# Shaping a minibinder against the VPS37 C-terminal domain

The target was the VPS37 C-terminal domain of Arabidopsis thaliana vacuolar protein-sorting-associated protein 37 homolog 2: QEKLNELENQREEILKFYSPGSLLHRLQDAMNQVDEESEELQQKFMEKDIDTAAFVQKYKKLRSKYHRRALIHLAAKTSSIG

The starting design was a 91-residue minibinder: MSEELRREIRRLRRRAYRLRRRARRILRRKIRRLARRGEEEEAVLVYAMLQDIDTFVEIYLEFPSRANSPLLEAYLEKFERDEEAILRAIS

Computed backbone of the complex, before any changes:
């Protein structure tokens, strides 16, 4: 009986981790992390730690990643993921 | 696809294109002013902002036209509001 209760608790935690609300929250966190990386890249450029070409190339990649994730997040919010 | 949905998608596309057109006008002018003043790093940051807006429009227009248009409108609205406030402050 004690083993069965443990398995049921583990199952519930797994289902909560993969729930639609949890997945959306984790996606939002990933987008926030990309924004933080973008700000750090700007700081490095202003401090002259990277050159213009490297900054422009990396910044474009970060912003493309952000916008694609934002559209996925929006699409997921419209879905009934029950 | 219904005619109403097609009309709404065309409207949203026109709004995105208008945002890019306005941003290009304002930010390219700002880049020129900064460059003339010898503020090269600041000019590159403004160029990166223009690049971000261009990237937004490119990706936004790739999004399938059958997607939920109210949520697409909300995303475009948020982006417009944030960027237009910045563009007004920079102009």
């Amino acid at each position: 009986q004690e083993k069965l209760n443990e398995l049921e608790n583990q199952r519930e935690e797994i289902l909560k981790f993969y729930s639609p609300g949890s997945l959306l929250h984790r996606l939002q966190d990933a987008m926030n992390q990309v924004d933080e990386e973008s700000e750090e890249l700007q700081q490095k450029f202003m401090e002259k730690d990277i050159d213009t070409a490297a900054f422009v190339q990396k910044y474009k990649k970060l912003r493309s990643k952000y916008h694609r994730r934002a559209l996925i997040h929006l699409a997921a919010k419209t879905s009934s993921i029950g | 696809m219904s005619e109403e949905l097609r009309r709404e998608i065309r409207r949203l596309r026109r709004r995105a294109y208008r945002l890019r057109r306005r941003a290009r006008r304002i930010l390219r002018r700002k880049i020129r002013r900064l460059a003339r003043r010898g503020e090269e790093e600041e000019a590159v940051l403004v160029y990166a902002m223009l690049q971000d807006i261009d990237t937004f429009v490119e990706i936004y227009l790739e999004f399938p036209s059958r997607a939920n248009s109210p949520l697409l409108e909300a995303y475009l609205e948020k982006f417009e509001r944030d960027e237009e406030a910045i563009l007004r402050a920079i102009s």

The site was largely helical. Binder helix 2 ran from a hydrophobic patch around target F45, M46 and F55, across a polar centre at target R63, S64 and H67, to target R68 and L71. Helix 3 covered the far end, out to target L74 and T78.

Nothing here was measured; every structure and outcome was predicted. Each candidate was made from the incumbent, the best design up to that point, and compared with it. Residues belong to the binder unless labelled as the target's.

## Along helices 2 and 3

Candidate 1 combined E41P, F56W and L71I. E41 had touched target F45 and M46 and formed a salt bridge with target K48; F56 had met target H67, and L71 target L74 and T78. In the prediction, the set seemed not to matter for binding, and the incumbent stayed. P41 gave up the salt bridge, W56 kept its partner and I71 added target A75, so small effects may have cancelled.

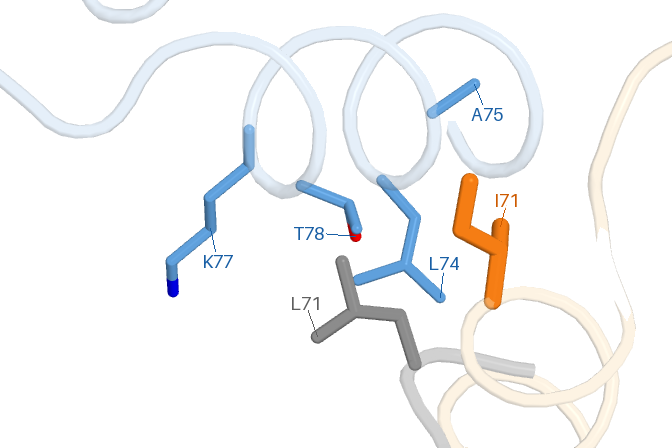
L71I, with the old side chain in gray, the new in orange, and target L74, A75, K77 and T78 in blue. Dashes in these pictures mark polar contacts in a single prediction; only those that persist from model to model count as bonds in the text.

Candidate 2 paired Q51E with I59F. Q51 had rested on target K60, and I59 among target S64, H67, R68 and L71. Under this variant, interaction was predicted to be strongly disfavoured. No reliable bound arrangement emerged. A phenyl ring may have crowded the space around position 59, though Q51E could also have been responsible.

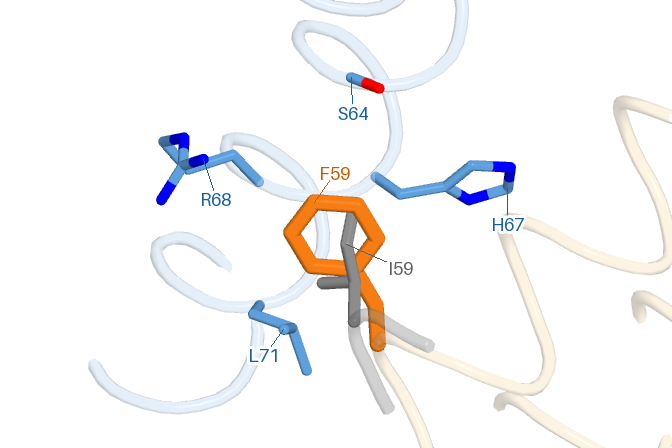
I59F with target S64, H67, R68 and L71.

Candidate 3 brought T55A and L72F. T55 had touched target S64 and H67, while L72 had only grazed target L71. Carrying both, the binder was predicted to bind worse than the incumbent. A55 met target K60, R63 and S64, and F72 reached target L71, L74 and A75, but E41 and L45 lost contacts at the hydrophobic patch. A closer fit at one end may have loosened the other.

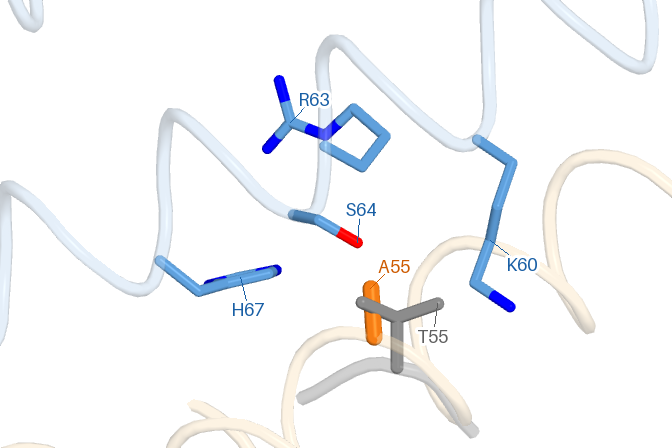
T55A with target K60, R63, S64 and H67.

Candidate 4 introduced F56M, F63M and A85R. F56 had lain against target H67 and F63 against target L71; A85 had no lasting partner. The binder bearing these was predicted to engage the target far more tightly, and it became the incumbent. The methionines kept the same partners and R85 stayed off the target. Y60 gained target L71 and A74 gained target L74, while E41 lost its salt bridge. Flexible side chains may have let the helices settle, but no substitution could be credited alone.

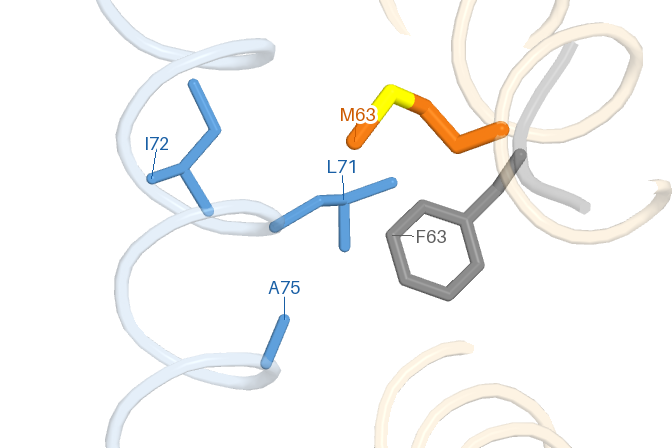
F63M beside target L71, I72 and A75.

## The rim of the hydrophobic patch

Candidate 5 made the single substitution E41M, where glutamate had been leaning on target F45 and M46. Predicted binding went up slightly, and E41M was carried forward. Methionine kept both neighbours and also lay against target K48. Its uncharged, pliable chain probably suited this greasy rim better than a carboxylate did.

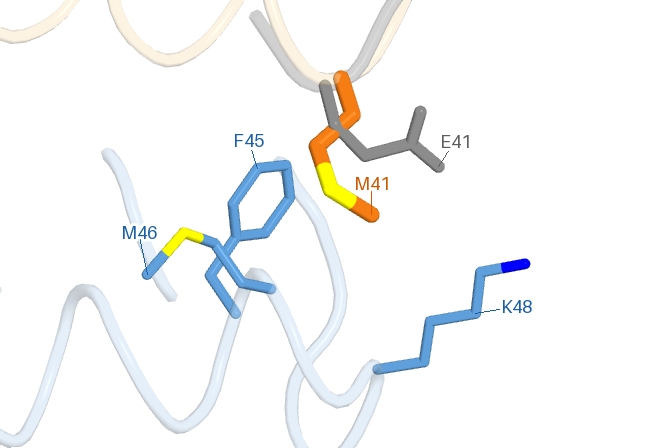
E41M beside target F45, M46 and K48.

## The surface around target H67 and L71

Candidate 6 combined T55A, I59T and L71I. T55 had touched target S64, I59 target S64, H67, R68 and L71, and binder L71 target A75 and T78. The set seemed to hurt modelled binding, though with some doubt, and was dropped. A55 added target R63, T59 lost target S64, and I71 kept the same partners. The smaller side chains on helix 2 may have buried less nonpolar surface.

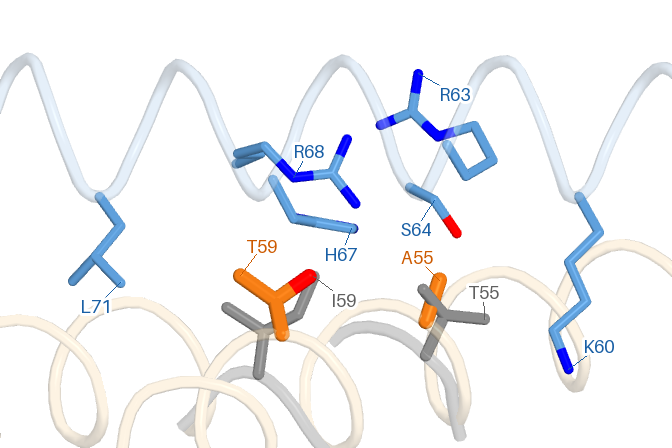
I59T and T55A with target K60, R63, S64, H67, R68 and L71.

Candidate 7 brought Y47M, I59W and Y60L. Y47 had covered target V56, Y60 target L71, and I59 target S64, H67, R68 and L71. With these substitutions, interaction was predicted to be disfavoured. M47 and L60 made no lasting contact, W59 held only target R68 and L71, and the salt bridge from E62 to target R68 disappeared. Tryptophan may have fitted poorly, although removing the tyrosines could have mattered as much.

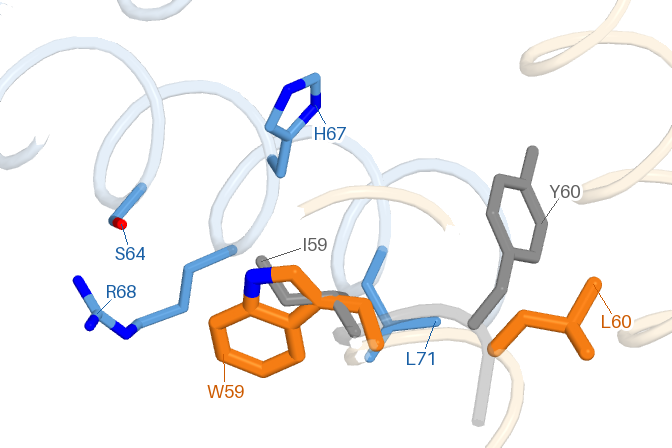
I59W and Y60L with target S64, H67, R68 and L71.

Candidate 8 introduced M63F, E73R and A89K. Of the old residues, only M63 had a regular partner, target L71. Carrying all three, the binder was expected to bind like the incumbent, which stayed. F63 spread over target R68, L71 and I72, the new basic residues remained off the target, and I59 lost target S64. Touching more residues did not by itself improve the design.

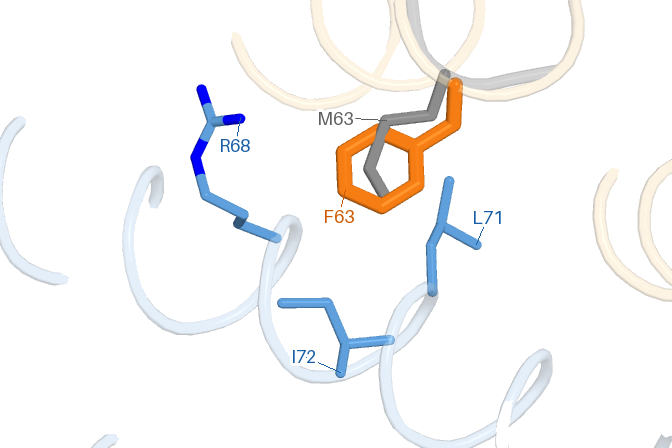
M63F beside target R68, L71 and I72.

Candidate 9 combined A16V, M63F and Y75L. A16 had lain outside the interface, M63 on target L71, and Y75 on target L71 and L74. This binder was predicted to engage about as tightly as the incumbent and was not kept. V16 stayed clear, F63 touched target L71 and A75, and L75 retained target L74. Phenylalanine had now returned twice without evident cost, suggesting that F63M alone did not explain candidate 4.

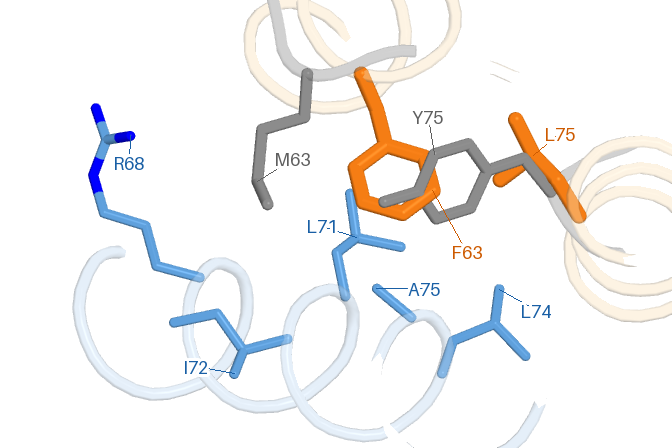
Y75L and M63F with target R68, L71, I72, L74 and A75.

## The hydrophobic patch and the far end

Candidate 10 tested M41F, where methionine had touched target F45, M46 and K48. Computed binding went down. F41 kept target F45 and M46 but missed target K48, and L45 lost target M46. A rigid ring probably followed the rim less well than a flexible chain, so hydrophobicity alone was not enough.

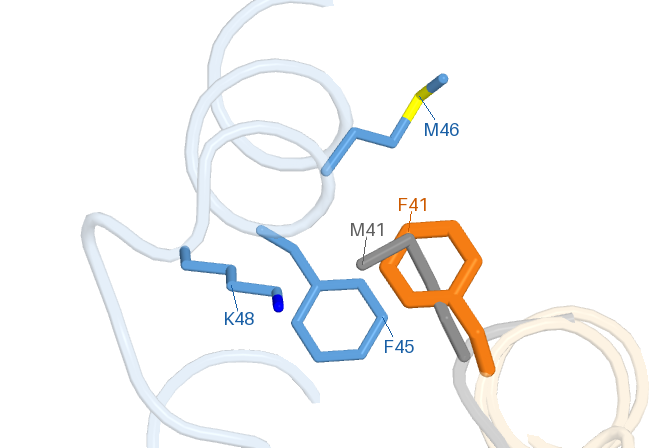
M41F beside target F45, M46 and K48.

Candidate 11 paired Q51L with L71I. Q51 had only brushed target K60, while L71 had rested on target A75 and T78. The pair seemed to help predicted binding slightly, and both entered the incumbent. L51 skimmed target V56 and K60, and I71 kept the same partners. Y75 gained target A75 and a hydrogen bond to the backbone of target L71. The benefit may therefore have come indirectly, through the seating of helix 3.

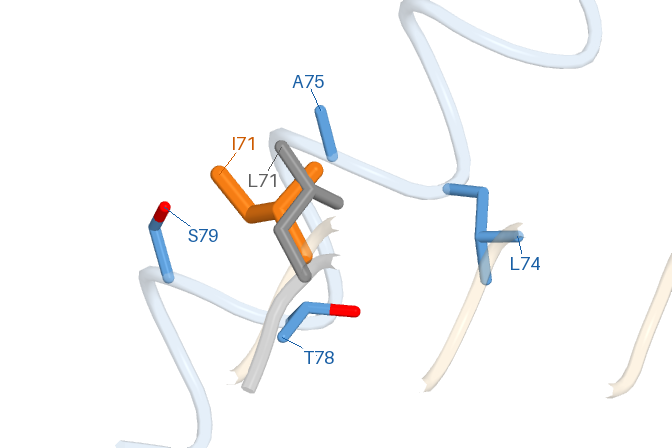
L71I with target L74, A75, T78 and S79.

Candidate 12 tested A48V, where alanine had sat against target F55 and Y59. Under this variant, interaction was predicted to be essentially unaffected, and alanine stayed. Valine met the same rings, while L45 regained target F55 and I59 target S64. There was apparently room for a little more bulk, but no reward for it.

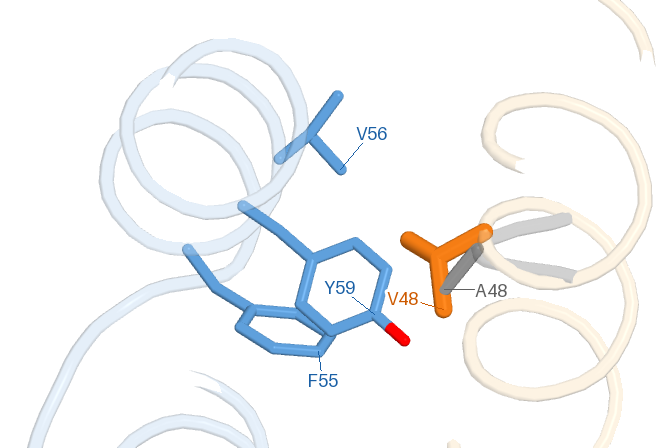
A48V beside target F55, V56 and Y59.

Candidate 13 made the substitution L45W; leucine had nestled against target F45 and M46. Carrying it, the binder was predicted to bind far worse than the incumbent. W45 only grazed target Q42 and M46, M41 lost target F45 and K48, and V44 lost target T52. The indole was probably too large to take over leucine's place on the patch.

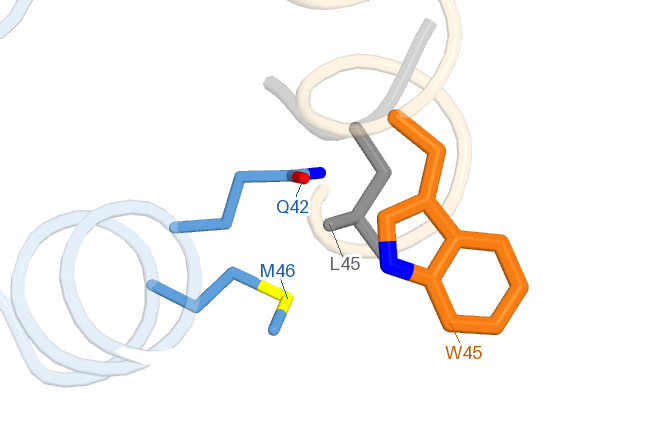
L45W with target Q42 and M46, the old binder overlaid on the new pose.

Candidate 14 combined M41A, V46A and I71T. M41 had touched target F45, M46 and K48, and I71 target A75 and T78; V46 had no regular partner. The binder bearing these was expected to engage about as tightly as the incumbent, which remained. A41 kept only target M46, A46 stayed clear, and T71 touched target A75 and hydrogen-bonded to target T78. That bond may have offset the lost packing, or both edges may simply have tolerated small, neutral residues.

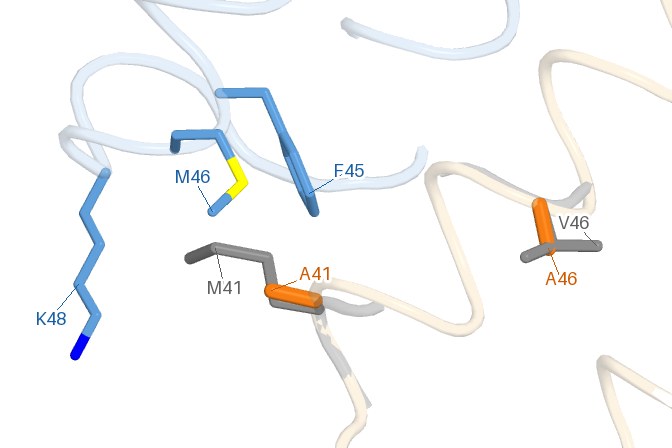
M41A and V46A with target F45, M46 and K48.

## The polar centre and its flanks

Candidate 15 tested D52Q. Aspartate had formed a salt bridge with target R63 and hydrogen bonds with target H67, including one through backbone. Predicted binding went down sharply. Glutamine still hydrogen-bonded to both residues, but the salt bridge and backbone bond were gone. E62 also lost its bridge to target R68, and I59 and M63 left target L71. The short, charged aspartate probably held this stretch of helix in register.

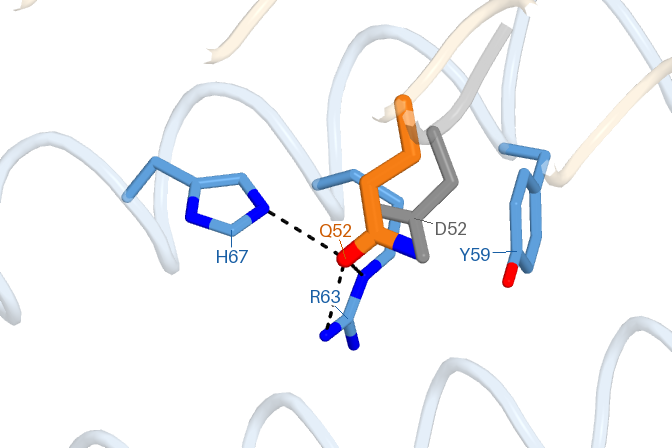
D52Q beside target Y59, R63 and H67.

Candidate 16 paired I71E with A74K. I71 had covered target A75 and T78, and A74 target L74. The pair seemed to hurt modelled binding badly. E71 kept only target T78, K74 found no lasting partner, I59 and M63 lost target L71, and Y75 lost its bond to the target backbone. Charged groups are costly to strip of water and probably suited this largely nonpolar surface poorly.

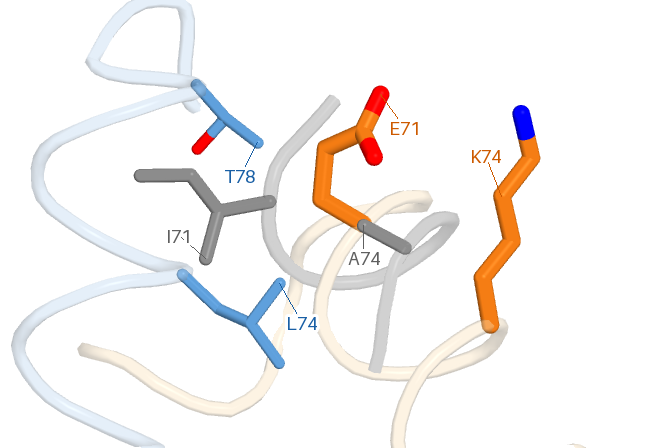
I71E and A74K with target L74 and T78, the old binder overlaid on the new pose.

Candidate 17 brought Y47F and T55V, whose predecessors had touched target V56 and S64 respectively. Interaction was predicted to be about unchanged, and neither was kept. F47 met target F55 and V56, V55 met target K60, R63 and S64, and neither hydroxyl appeared essential. M41 and V44 lost the same contacts as in candidate 13, suggesting that the earlier penalty arose mainly at position 45 itself.

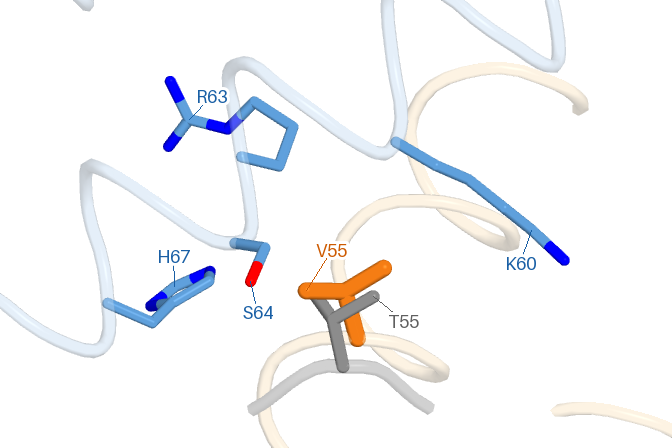
T55V with target K60, R63, S64 and H67.

Candidate 18 combined A48I, D52W and M56N. A48 had faced target F55 and Y59, D52 had held target R63 and H67, and M56 had lain on target H67. Carrying these, the binder was predicted to bind far worse. It could not be placed reliably, so no new contacts could be read. Losing the aspartate was a plausible cause, given D52Q, but the other substitutions may have contributed.

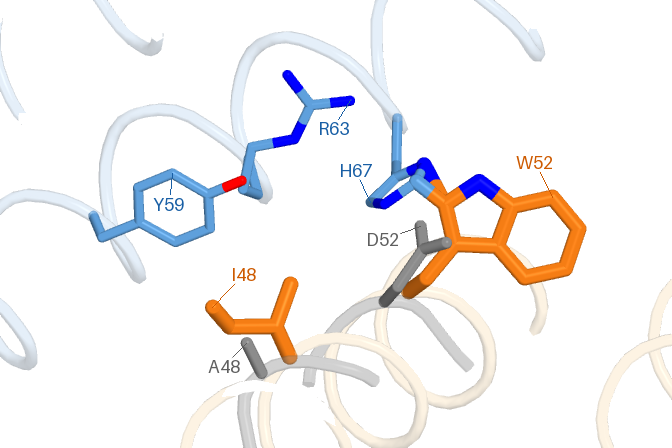
D52W and A48I with target Y59, R63 and H67, the old binder overlaid on the new pose.

Candidate 19 tested M41E, where methionine had lain against target F45, M46 and K48. The binder bearing it was predicted to engage far less tightly. Glutamate kept target F45 and M46 and formed a salt bridge with target K48, yet L45 lost target F45, I59 lost target L71, and Y75 lost its bond to the target backbone. Charge at the rim may have shifted the whole binder. The contacts did not establish why this loss so exceeded the slight gain from E41M.

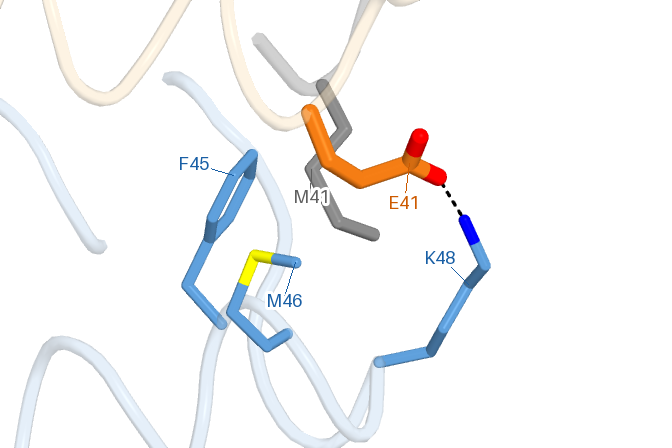
M41E beside target F45, M46 and K48.

## The whole interface

The best design was candidate 11, which carried E41M, Q51L, F56M, F63M, L71I and A85R and was predicted to bind far better than the start.

Its sequence was: MSEELRREIRRLRRRAYRLRRRARRILRRKIRRLARRGEEMEAVLVYAMLLDIDTMVEIYLEMPSRANSPILEAYLEKFERDEERILRAIS

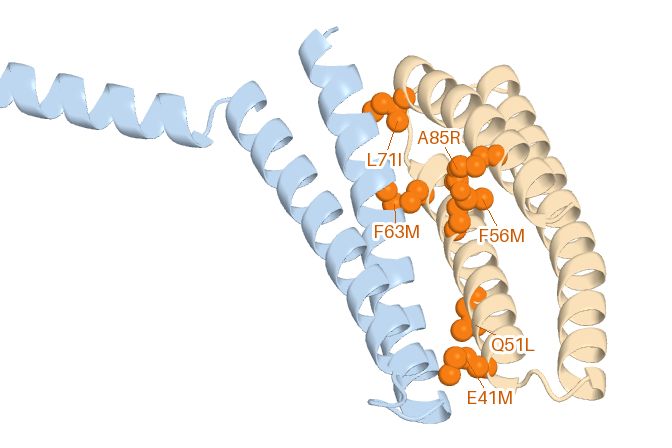
The final complex, with the target in pale blue, the binder in pale orange and side chains that differ from the start as orange spheres.

At the polar centre, the predictions favoured aspartate at position 52, paired with target R63 and H67; a neutral hydrogen-bonding glutamine was no replacement. Nearby, they favoured I59, with E62 bridging to target R68. The methionines at 56 and 63 arrived together with A85R in the largest gain, although position 63 also appeared to accept phenylalanine.

On either side, they favoured moderately sized nonpolar residues. The hydrophobic patch took leucine at 45, alanine or valine at 48 and a flexible methionine at 41, supported by V44 and an aromatic ring at 47. At the far end, Y60, I71, A74 and Y75 covered target L71, L74, A75 and T78.

The predictions argued against tryptophan at 45, phenylalanine or glutamate at 41, and removing the charge at 52. Less directly, because those substitutions came in groups, they also argued against aromatic rings at 59, alanine at 55 and charged residues at 71 and 74.